# Nanobody replacements against a DUF6276 family protein

Target, a DUF6276 family protein from Halocatena marina: MTCPDCDSPLVPFFVPTELREYAPDSQRTLAICTQCLSLHPTNQPELDAASDPAFDRISESFPTGEAAVPMALVLGLLKSLALNRSEIEHLLERVERAGADPLLVIDRVGRQGSTQPQWDAARRRHQLEQFLD

Starting nanobody, numbered sequentially along the chain: QVKLQQSGGGLVQPGGSLRLSCAASESITSFYKAGWYRQAPGNQRELVATIRLFGATTYADSVKGRFTISRDNAKNTVYLQMNNLEPGDTAVYYCNLVRRNPSITEESYWGQGTQVTVSS

Modelled complex:
């Protein structure tokens, strides 16, 4: 499956129940574009909590385990930071709880590889730092 | 270069409370992790609590439910609230701030320590 916006490959993934309130339209399954990082609804009923999404197709150093899905959601929501601030803040805490450094991931995704996010990594990192109180 | 100034220690009776402070010379939001460690004489330094940039916390089992780590980004200060203190909490307490650049090199900064003594 390919991204409707840029024709790059999509990575489908299951959204755990506890994270759905932070996902677009509370979707059970989503797909993230490996290049522009946009999130898209997907109809893949076979996906479940045991599925292992191929997020290494976004970045070789992409977090694994419990950090993986919340980090993917953050990356897709960053295009609309002001609208998604509360969701992003909760997801960032979840990434941290799972042992990953979300600002480092944001920097690496924006600097490494072939990604072309719909947002600028340096600017979003700065904006996220300014929201911390 | 980064300076951490600790305060708030001292002598307290069992069951008492203390609040430790660690004020940084620059914005604490540039550090992905802040923590408190302690070292009693003859022991290795041990982790007490950490707080991550977006609020995730960890606690040593021995202090869970009694100690609370927090931060005030406007004051560039990290706190450790210690309640229901026990003689086993007697130690020098150190604050720690950790920063990581994109090359994965960690830079770790430590306060000079503050003595906490719990005795009847």
């Amino acid at each position: 499956m390919t991204c409707p916006d840029c024709d790059s490959p999509l990575v489908p993934f299951f959204v755990p129940t506890e994270l759905r309130e932070y996902a677009p339209d509370s979707q059970r399954t989503l797909a993230i574009c490996t290049q522009c990082l946009s999130l898209h609804p997907t109809n893949q009923p076979e996906l479940d909590a045991a599925s292992d999404p191929a997020f290494d197709r976004i970045s070789e150093s992409f977090p694994t385990g419990e950090a993986a899905v919340p980090m993917a959601l953050v990356l897709g929501l960053l295009k609309s930071l002001a609208l998604n601030r509360s969701e992003i803040e909760h997801l960032l805490e979840r990434v941290e709880r799972a042992g990953a450094d979300p600002l480092l991931v944001i920097d690496r995704v924006g600097r490494q590889g072939s990604t072309q996010p719909q947002w600028d990594a340096a600017r979003r990192r700065h904006q996220l730092e300014q929201f911390l109180d | 270069q980064v300076k951490l100034q600790q305060s708030g220690g001292g002598l307290v009776q069992p069951g008492g409370s203390l609040r430790l402070s660690c004020a940084a010379s620059e914005s604490i939001t540039s550090f992905y992790k802040a923590g408190w460690y302690r070292q009693a004489p003859g022991n290795q330094r041990e982790l007490v609590a950490t707080i991550r940039l977006f609020g995730a916390t960890t606690y040593a089992d021995s202090v869970k439910g009694r100690f609370t780590i927090s931060r005030d980004n406007a004051k560039n200060t990290v706190y450790l609230q210690m309640n229901n203190l026990e003689p086993g909490d007697t130690a020098v307490y150190y604050c720690n701030l950790v920063r990581r650049n994109p090359s994965i090199t960690e830079e770790s900064y430590w306060g000079q320590g503050t003595q906490v003594t719990v005795s009847s």

All structures and binding effects described here were computed, and none was measured experimentally.

## p.Gly55Val

Valine replaced binder Gly55 in CDR2, whose backbone hydrogen-bonded to Glu96 in a target helix. The mutant ranked far worse than the starting design, which remained the reference. No reliable binding pose emerged, possibly because a branched side chain did not fit this close approach.

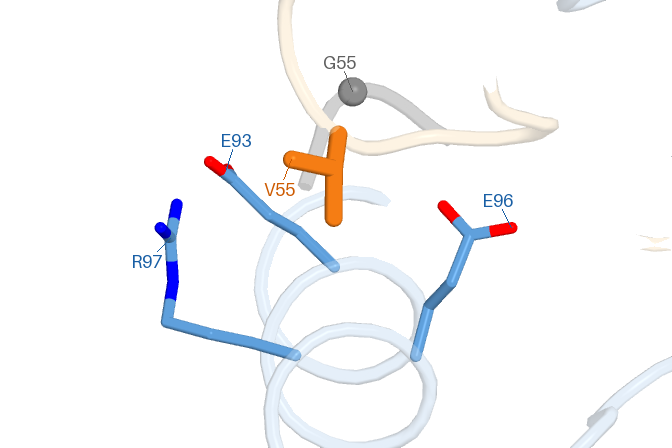
The p.Gly55Val site beside target Glu93, Glu96 and Arg97, with the old side chain gray, the new one orange and target residues blue. Throughout, dashed lines are the polar contacts of just the one model drawn; the description keeps to bonds found in a majority of the models.

## p.Gly55Asp

The same glycine, bonded to target Glu96, became aspartate. Binding was predicted to be far worse, and the replacement was discarded. The pose was again uncertain. Charge repulsion may have contributed, but the valine result suggested a broader need for glycine's small size or backbone flexibility.

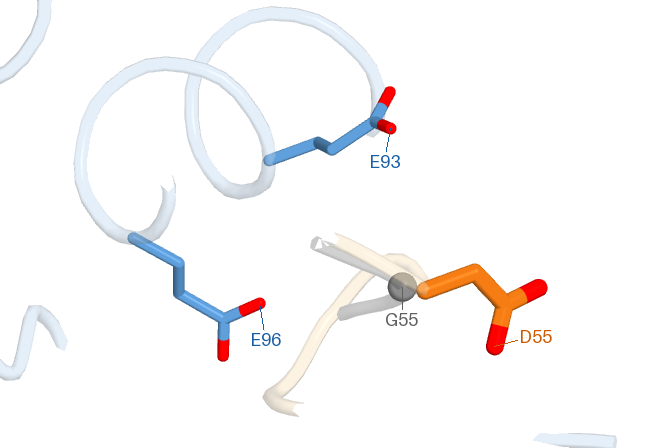
p.Gly55Asp, overlaid on the earlier design's pose, with target Glu93 and Glu96.

## p.Arg52Tyr + p.Pro102Arg + p.Ile104Gly

In CDR2, Arg52 lay against target Glu96. In CDR3, the Pro102 backbone hydrogen-bonded to target Arg111, and Ile104 rested on target Arg108. The triple mutant ranked better and became the reference.

Tyr52 kept the Glu96 contact, Arg102 had no stable partner, and Gly104 only grazed Arg108. Binder Thr57 gained a backbone hydrogen bond to target Arg97. No single replacement could be credited.

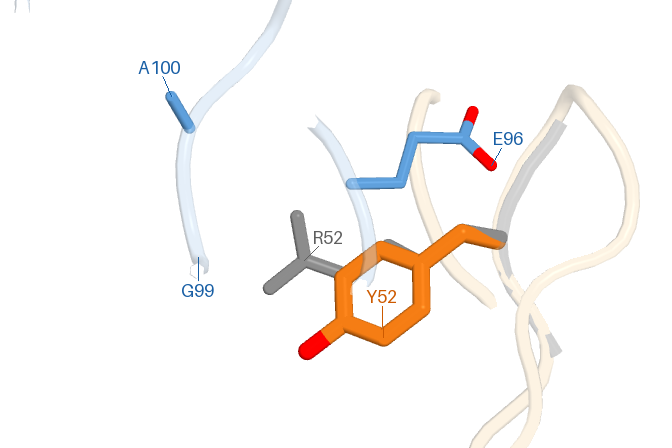
p.Arg52Tyr with target Glu96, Gly99 and Ala100.

## p.Leu53His + p.Thr57Ser + p.Ser103His

Binder Leu53 contacted target Leu103 and Leu132 and made a backbone hydrogen bond to Glu96. Thr57 bonded to target Arg97, and Ser103 brushed target Arg108. This combination ranked worse and was dropped.

His53 kept the backbone bond but exchanged both leucines for packing and a hydrogen bond at target Glu129. Ser57 retained its bond, and His103 made no lasting contact. Binder Phe54 and Asn73 both lost target Leu132. Reduced hydrophobic packing was a plausible cause, although the replacements were not separated.

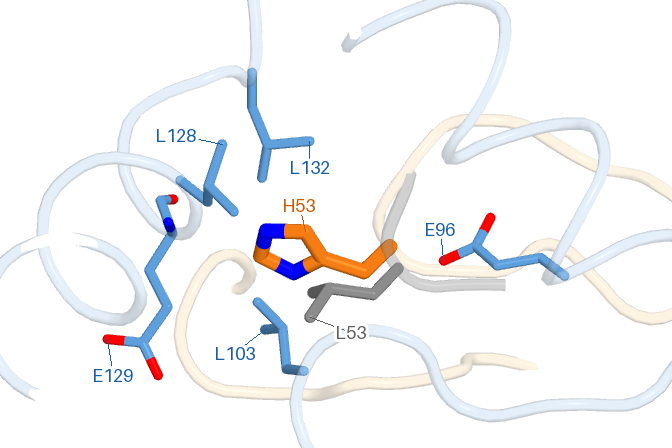
p.Leu53His with target Glu96, Leu103, Leu128, Glu129 and Leu132.

## p.Ser103Thr

Threonine replaced CDR3 Ser103, which had marginal contact with target Arg108. The ranking was essentially unchanged, so serine stayed. Thr103 was equally peripheral, and a new contact between binder Asn73 and target Asp133 brought no evident benefit.

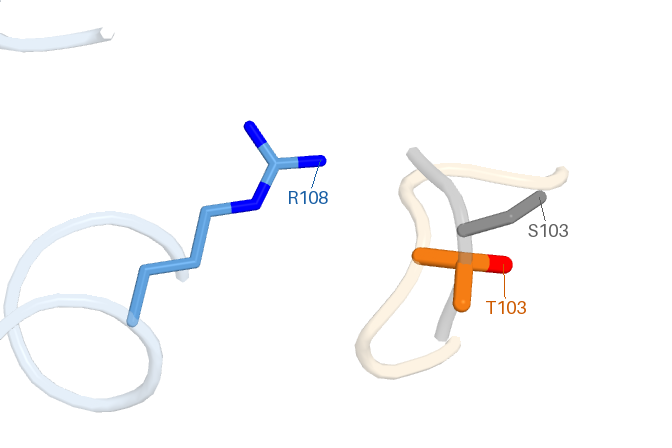
p.Ser103Thr with target Arg108.

## p.Tyr52Glu

Binder Tyr52, which rested against target Glu96, was changed to glutamate. The mutant was predicted to bind worse and was not kept. Glu52 still touched Glu96, but the neighboring negative charges probably repelled each other. Binder Tyr32 also lost target Asp101, and Thr57 lost its bond to target Arg97.

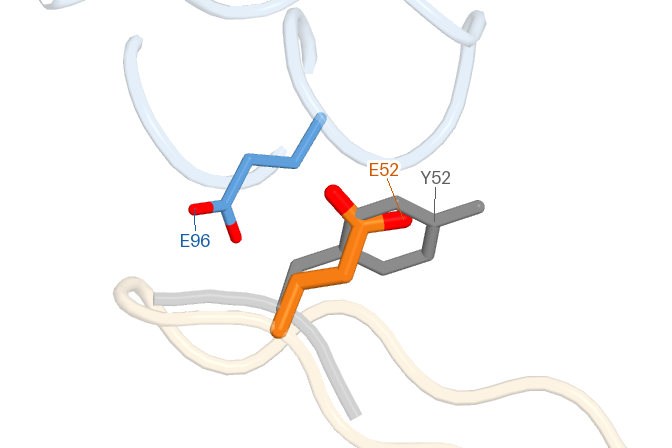
p.Tyr52Glu with target Glu96.

## p.Ala56Lys

Lysine was substituted for CDR2 Ala56, which sat against target Glu96 and Arg97 and bonded to Glu96 through its backbone. It ranked worse, and alanine was retained.

Lys56 only skimmed Arg97. Binder Arg100 traded its salt bridge with target Asp101 for backbone-mediated bonds to Gly99 and Asp101. Binder Tyr32 reached Glu96, while Thr57 and Asn73 lost hydrogen bonds. A long, positive side chain beside Arg97 may have displaced the loop.

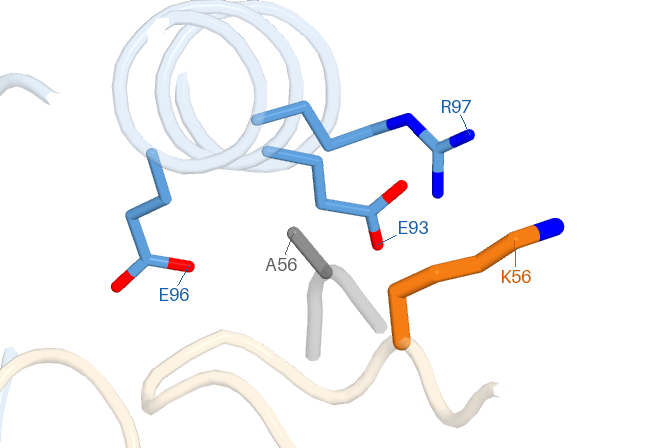
p.Ala56Lys with target Glu93, Glu96 and Arg97.

## p.Thr29Lys

In CDR1, Thr29 contacted target Leu132 and was replaced by lysine. Predicted binding was better, making this mutant the reference. Lys29 preserved that contact and added a salt bridge to the target's terminal Asp133, although binder Leu53 lost target Leu103. Lysine probably suited the site by offering a hydrocarbon stem to the leucine and a positive tip to the acidic chain end.

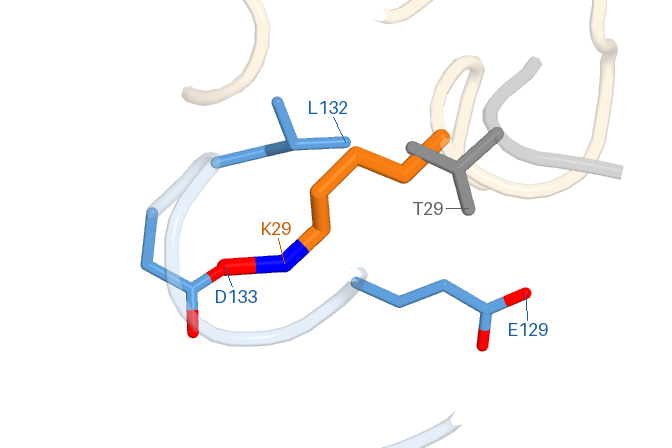
p.Thr29Lys with target Glu129, Leu132 and Asp133.

## p.Gly104Glu

Binder Gly104, by then without a consistent target contact, became glutamate. The mutant ranked better and was carried forward as the reference. Glu104 lay against target Leu104 and formed salt bridges with Arg108 and Arg111, on adjacent turns of a target helix. This charge pairing likely outweighed the loss of the bond between binder Thr57 and target Arg97.

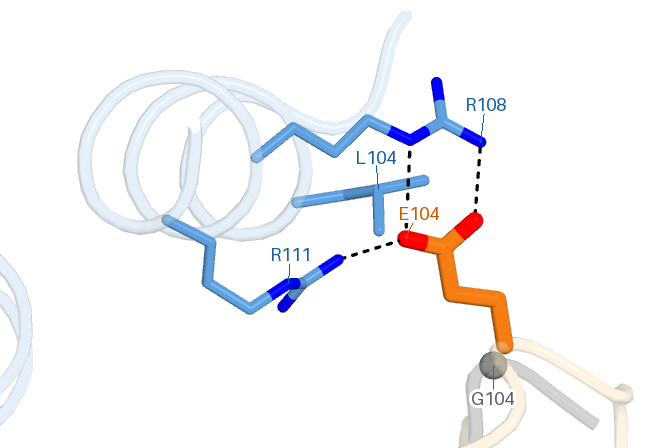
p.Gly104Glu with target Leu104, Arg108 and Arg111.

## p.Glu104Tyr

Tyrosine took the place of Glu104, which touched target Leu104 and bridged Arg108 and Arg111. The result ranked worse, so glutamate stayed. Tyr104 kept the leucine contact and hydrogen-bonded to Arg111, but could form no salt bridges. Binder Arg100 also stopped packing against target Asp101. Negative charge appeared more useful here than bulk.

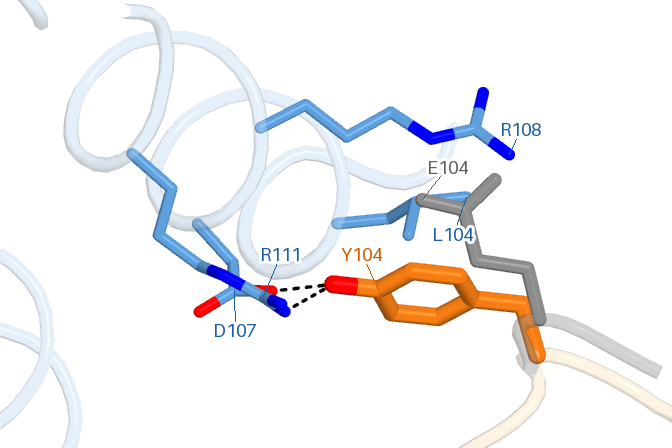
p.Glu104Tyr with target Leu104, Asp107, Arg108 and Arg111.

## p.Tyr52Asp + p.Leu53Ile + p.Phe54Leu

All three original CDR2 residues engaged target Glu96. Leu53 also touched target Leu103 and Leu132, while Phe54 nestled among Leu92, Pro102, Leu103, Leu128 and Leu132. The mutant ranked far worse and was set aside. It had no dependable pose to inspect. An acid beside Glu96 and poorer filling of the hydrophobic patch were both possible causes.

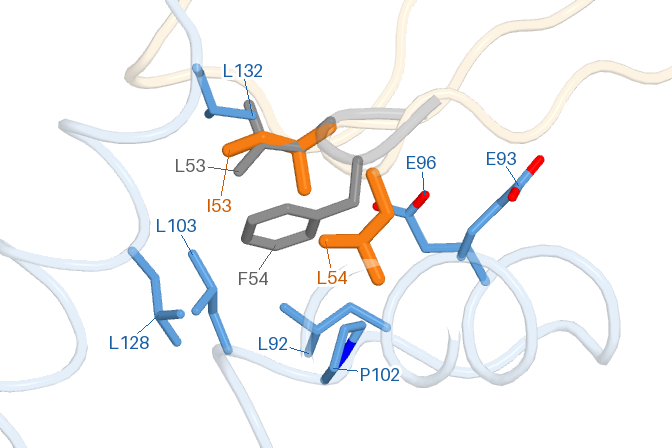
p.Phe54Leu and p.Leu53Ile, overlaid on the earlier design's pose, with target Leu92, Glu93, Glu96, Pro102, Leu103, Leu128 and Leu132.

## p.Leu53His + p.Phe54Leu + p.Glu104Arg

Binder Leu53 and Phe54 covered the target's leucine-rich patch, and Glu104 paired with target Arg108 and Arg111. With all three replaced, predicted binding was far worse, and the reference stood. The complex could not be modelled with confidence. Lost hydrophobic packing, repulsion between Arg104 and the target arginines, or both might have been responsible.

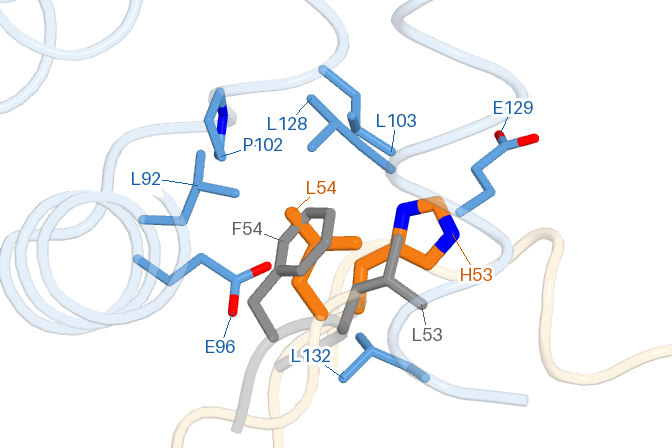
p.Phe54Leu and p.Leu53His with target Leu92, Glu96, Pro102, Leu103, Leu128, Glu129 and Leu132.

## p.Lys29Ser + p.Leu53Arg + p.Glu104Gly

In the reference, Lys29 touched target Leu132, Leu53 touched target Leu103 and Leu132, and Glu104 bridged the arginine pair. This mutant ranked worse and was not adopted.

Ser29 hydrogen-bonded to target Asp133. Arg53 kept Leu103 and the backbone bond to Glu96, but neither new residue packed against Leu132. Gly104 lacked the salt bridges, and binder Arg100 lost packing with target Asp101 and Leu104. Binder Arg53 and Arg102 both approached target Arg125, and Arg102 also neared Arg111, so repulsion may have compounded these losses.

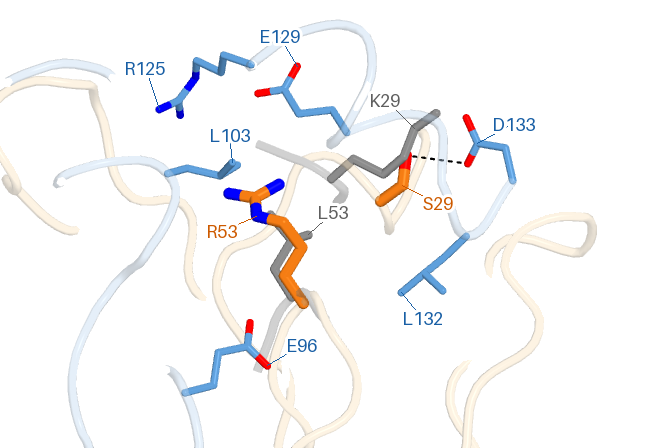
p.Leu53Arg and p.Lys29Ser with target Glu96, Leu103, Arg125, Glu129, Leu132 and Asp133.

## p.Phe54Trp

Binder Phe54, which filled the hydrophobic patch and bonded to target Glu96 through its backbone, was enlarged to tryptophan. The mutant ranked far worse, and phenylalanine was kept.

Trp54 retained target Leu92, Glu96, Leu128 and Leu132, but exchanged Pro102 and Leu103 for Glu89 and Phe131. Binder Arg100 lost packing with target Asp101. The larger ring apparently could not occupy phenylalanine's place.

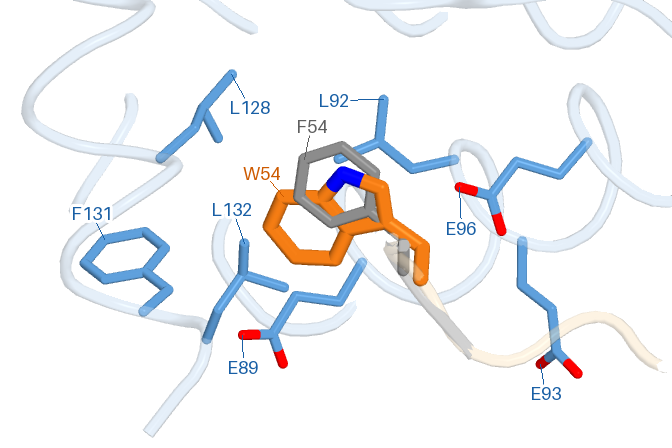
p.Phe54Trp with target Glu89, Leu92, Glu93, Glu96, Leu128, Phe131 and Leu132.

## p.Lys29Ile + p.Tyr52Ser + p.Glu104Gly

Binder Lys29 had rested on target Leu132, Tyr52 on Glu96, and Glu104 beside Leu104, Arg108 and Arg111. The combination was predicted to bind far worse and was rejected.

Ile29 contacted target Glu129 and Leu132, Ser52 still touched Glu96, and Gly104 scarcely reached Arg108. Binder Phe54 lost target Leu128, Ala56 lost its bond to Glu96, and Arg100 lost packing with Asp101. The missing salt bridges probably contributed, but individual effects were unresolved.

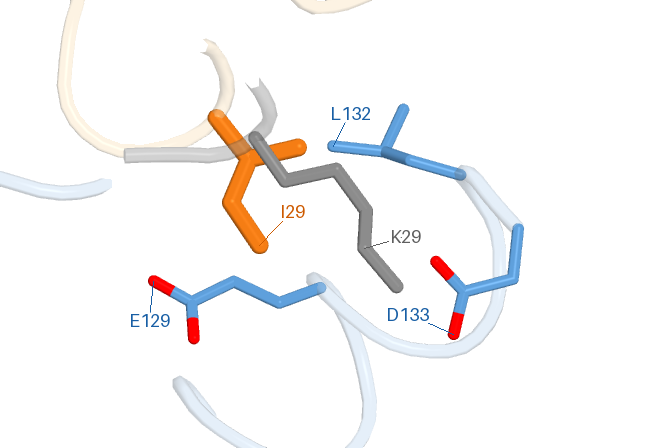
p.Lys29Ile with target Glu129, Leu132 and Asp133.

## Final design and target preferences

The best design carried p.Thr29Lys + p.Arg52Tyr + p.Pro102Arg + p.Ile104Glu and ranked far better than the start, with a confidently predicted interface.

Final sequence: QVKLQQSGGGLVQPGGSLRLSCAASESIKSFYKAGWYRQAPGNQRELVATIYLFGATTYADSVKGRFTISRDNAKNTVYLQMNNLEPGDTAVYYCNLVRRNRSETEESYWGQGTQVTVSS

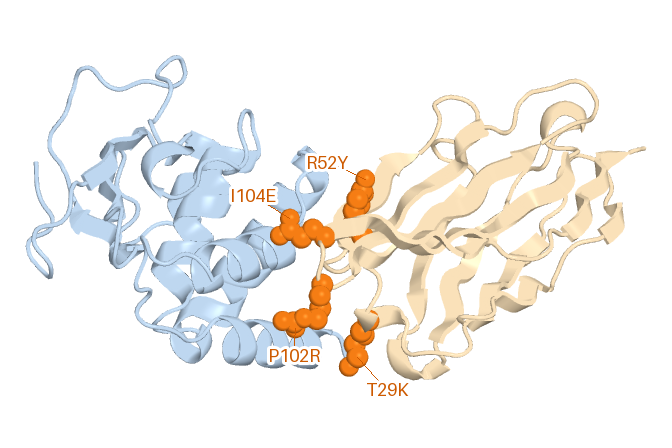
The whole final complex, with the target pale blue, the binder pale orange and side chains differing from the start as orange spheres.

The predictions favored a close-fitting CDR2, with backbone hydrogen bonds from residues 53 to 56 to target Glu96. They preferred phenylalanine at 54 in the hydrophobic patch and small residues, glycine and alanine, at 55 and 56. Leucine at 53 and tyrosine at 52 also fared well, on less direct evidence.

Around this core, the predictions favored glutamate at 104, facing target Arg108 and Arg111, and lysine at 29 beside target Leu132, although its Asp133 salt bridge did not persist. Binder Tyr32 and Arg100 engaged target Asp101, and framework Asn73 bonded to the Leu132 backbone, but these positions were never varied.

The predictions disfavored added bulk at 54, 55 or 56, an acid at 52, and loss of the negative charge at 104. Polar residues at 53 also fared poorly, though only in combination with other replacements.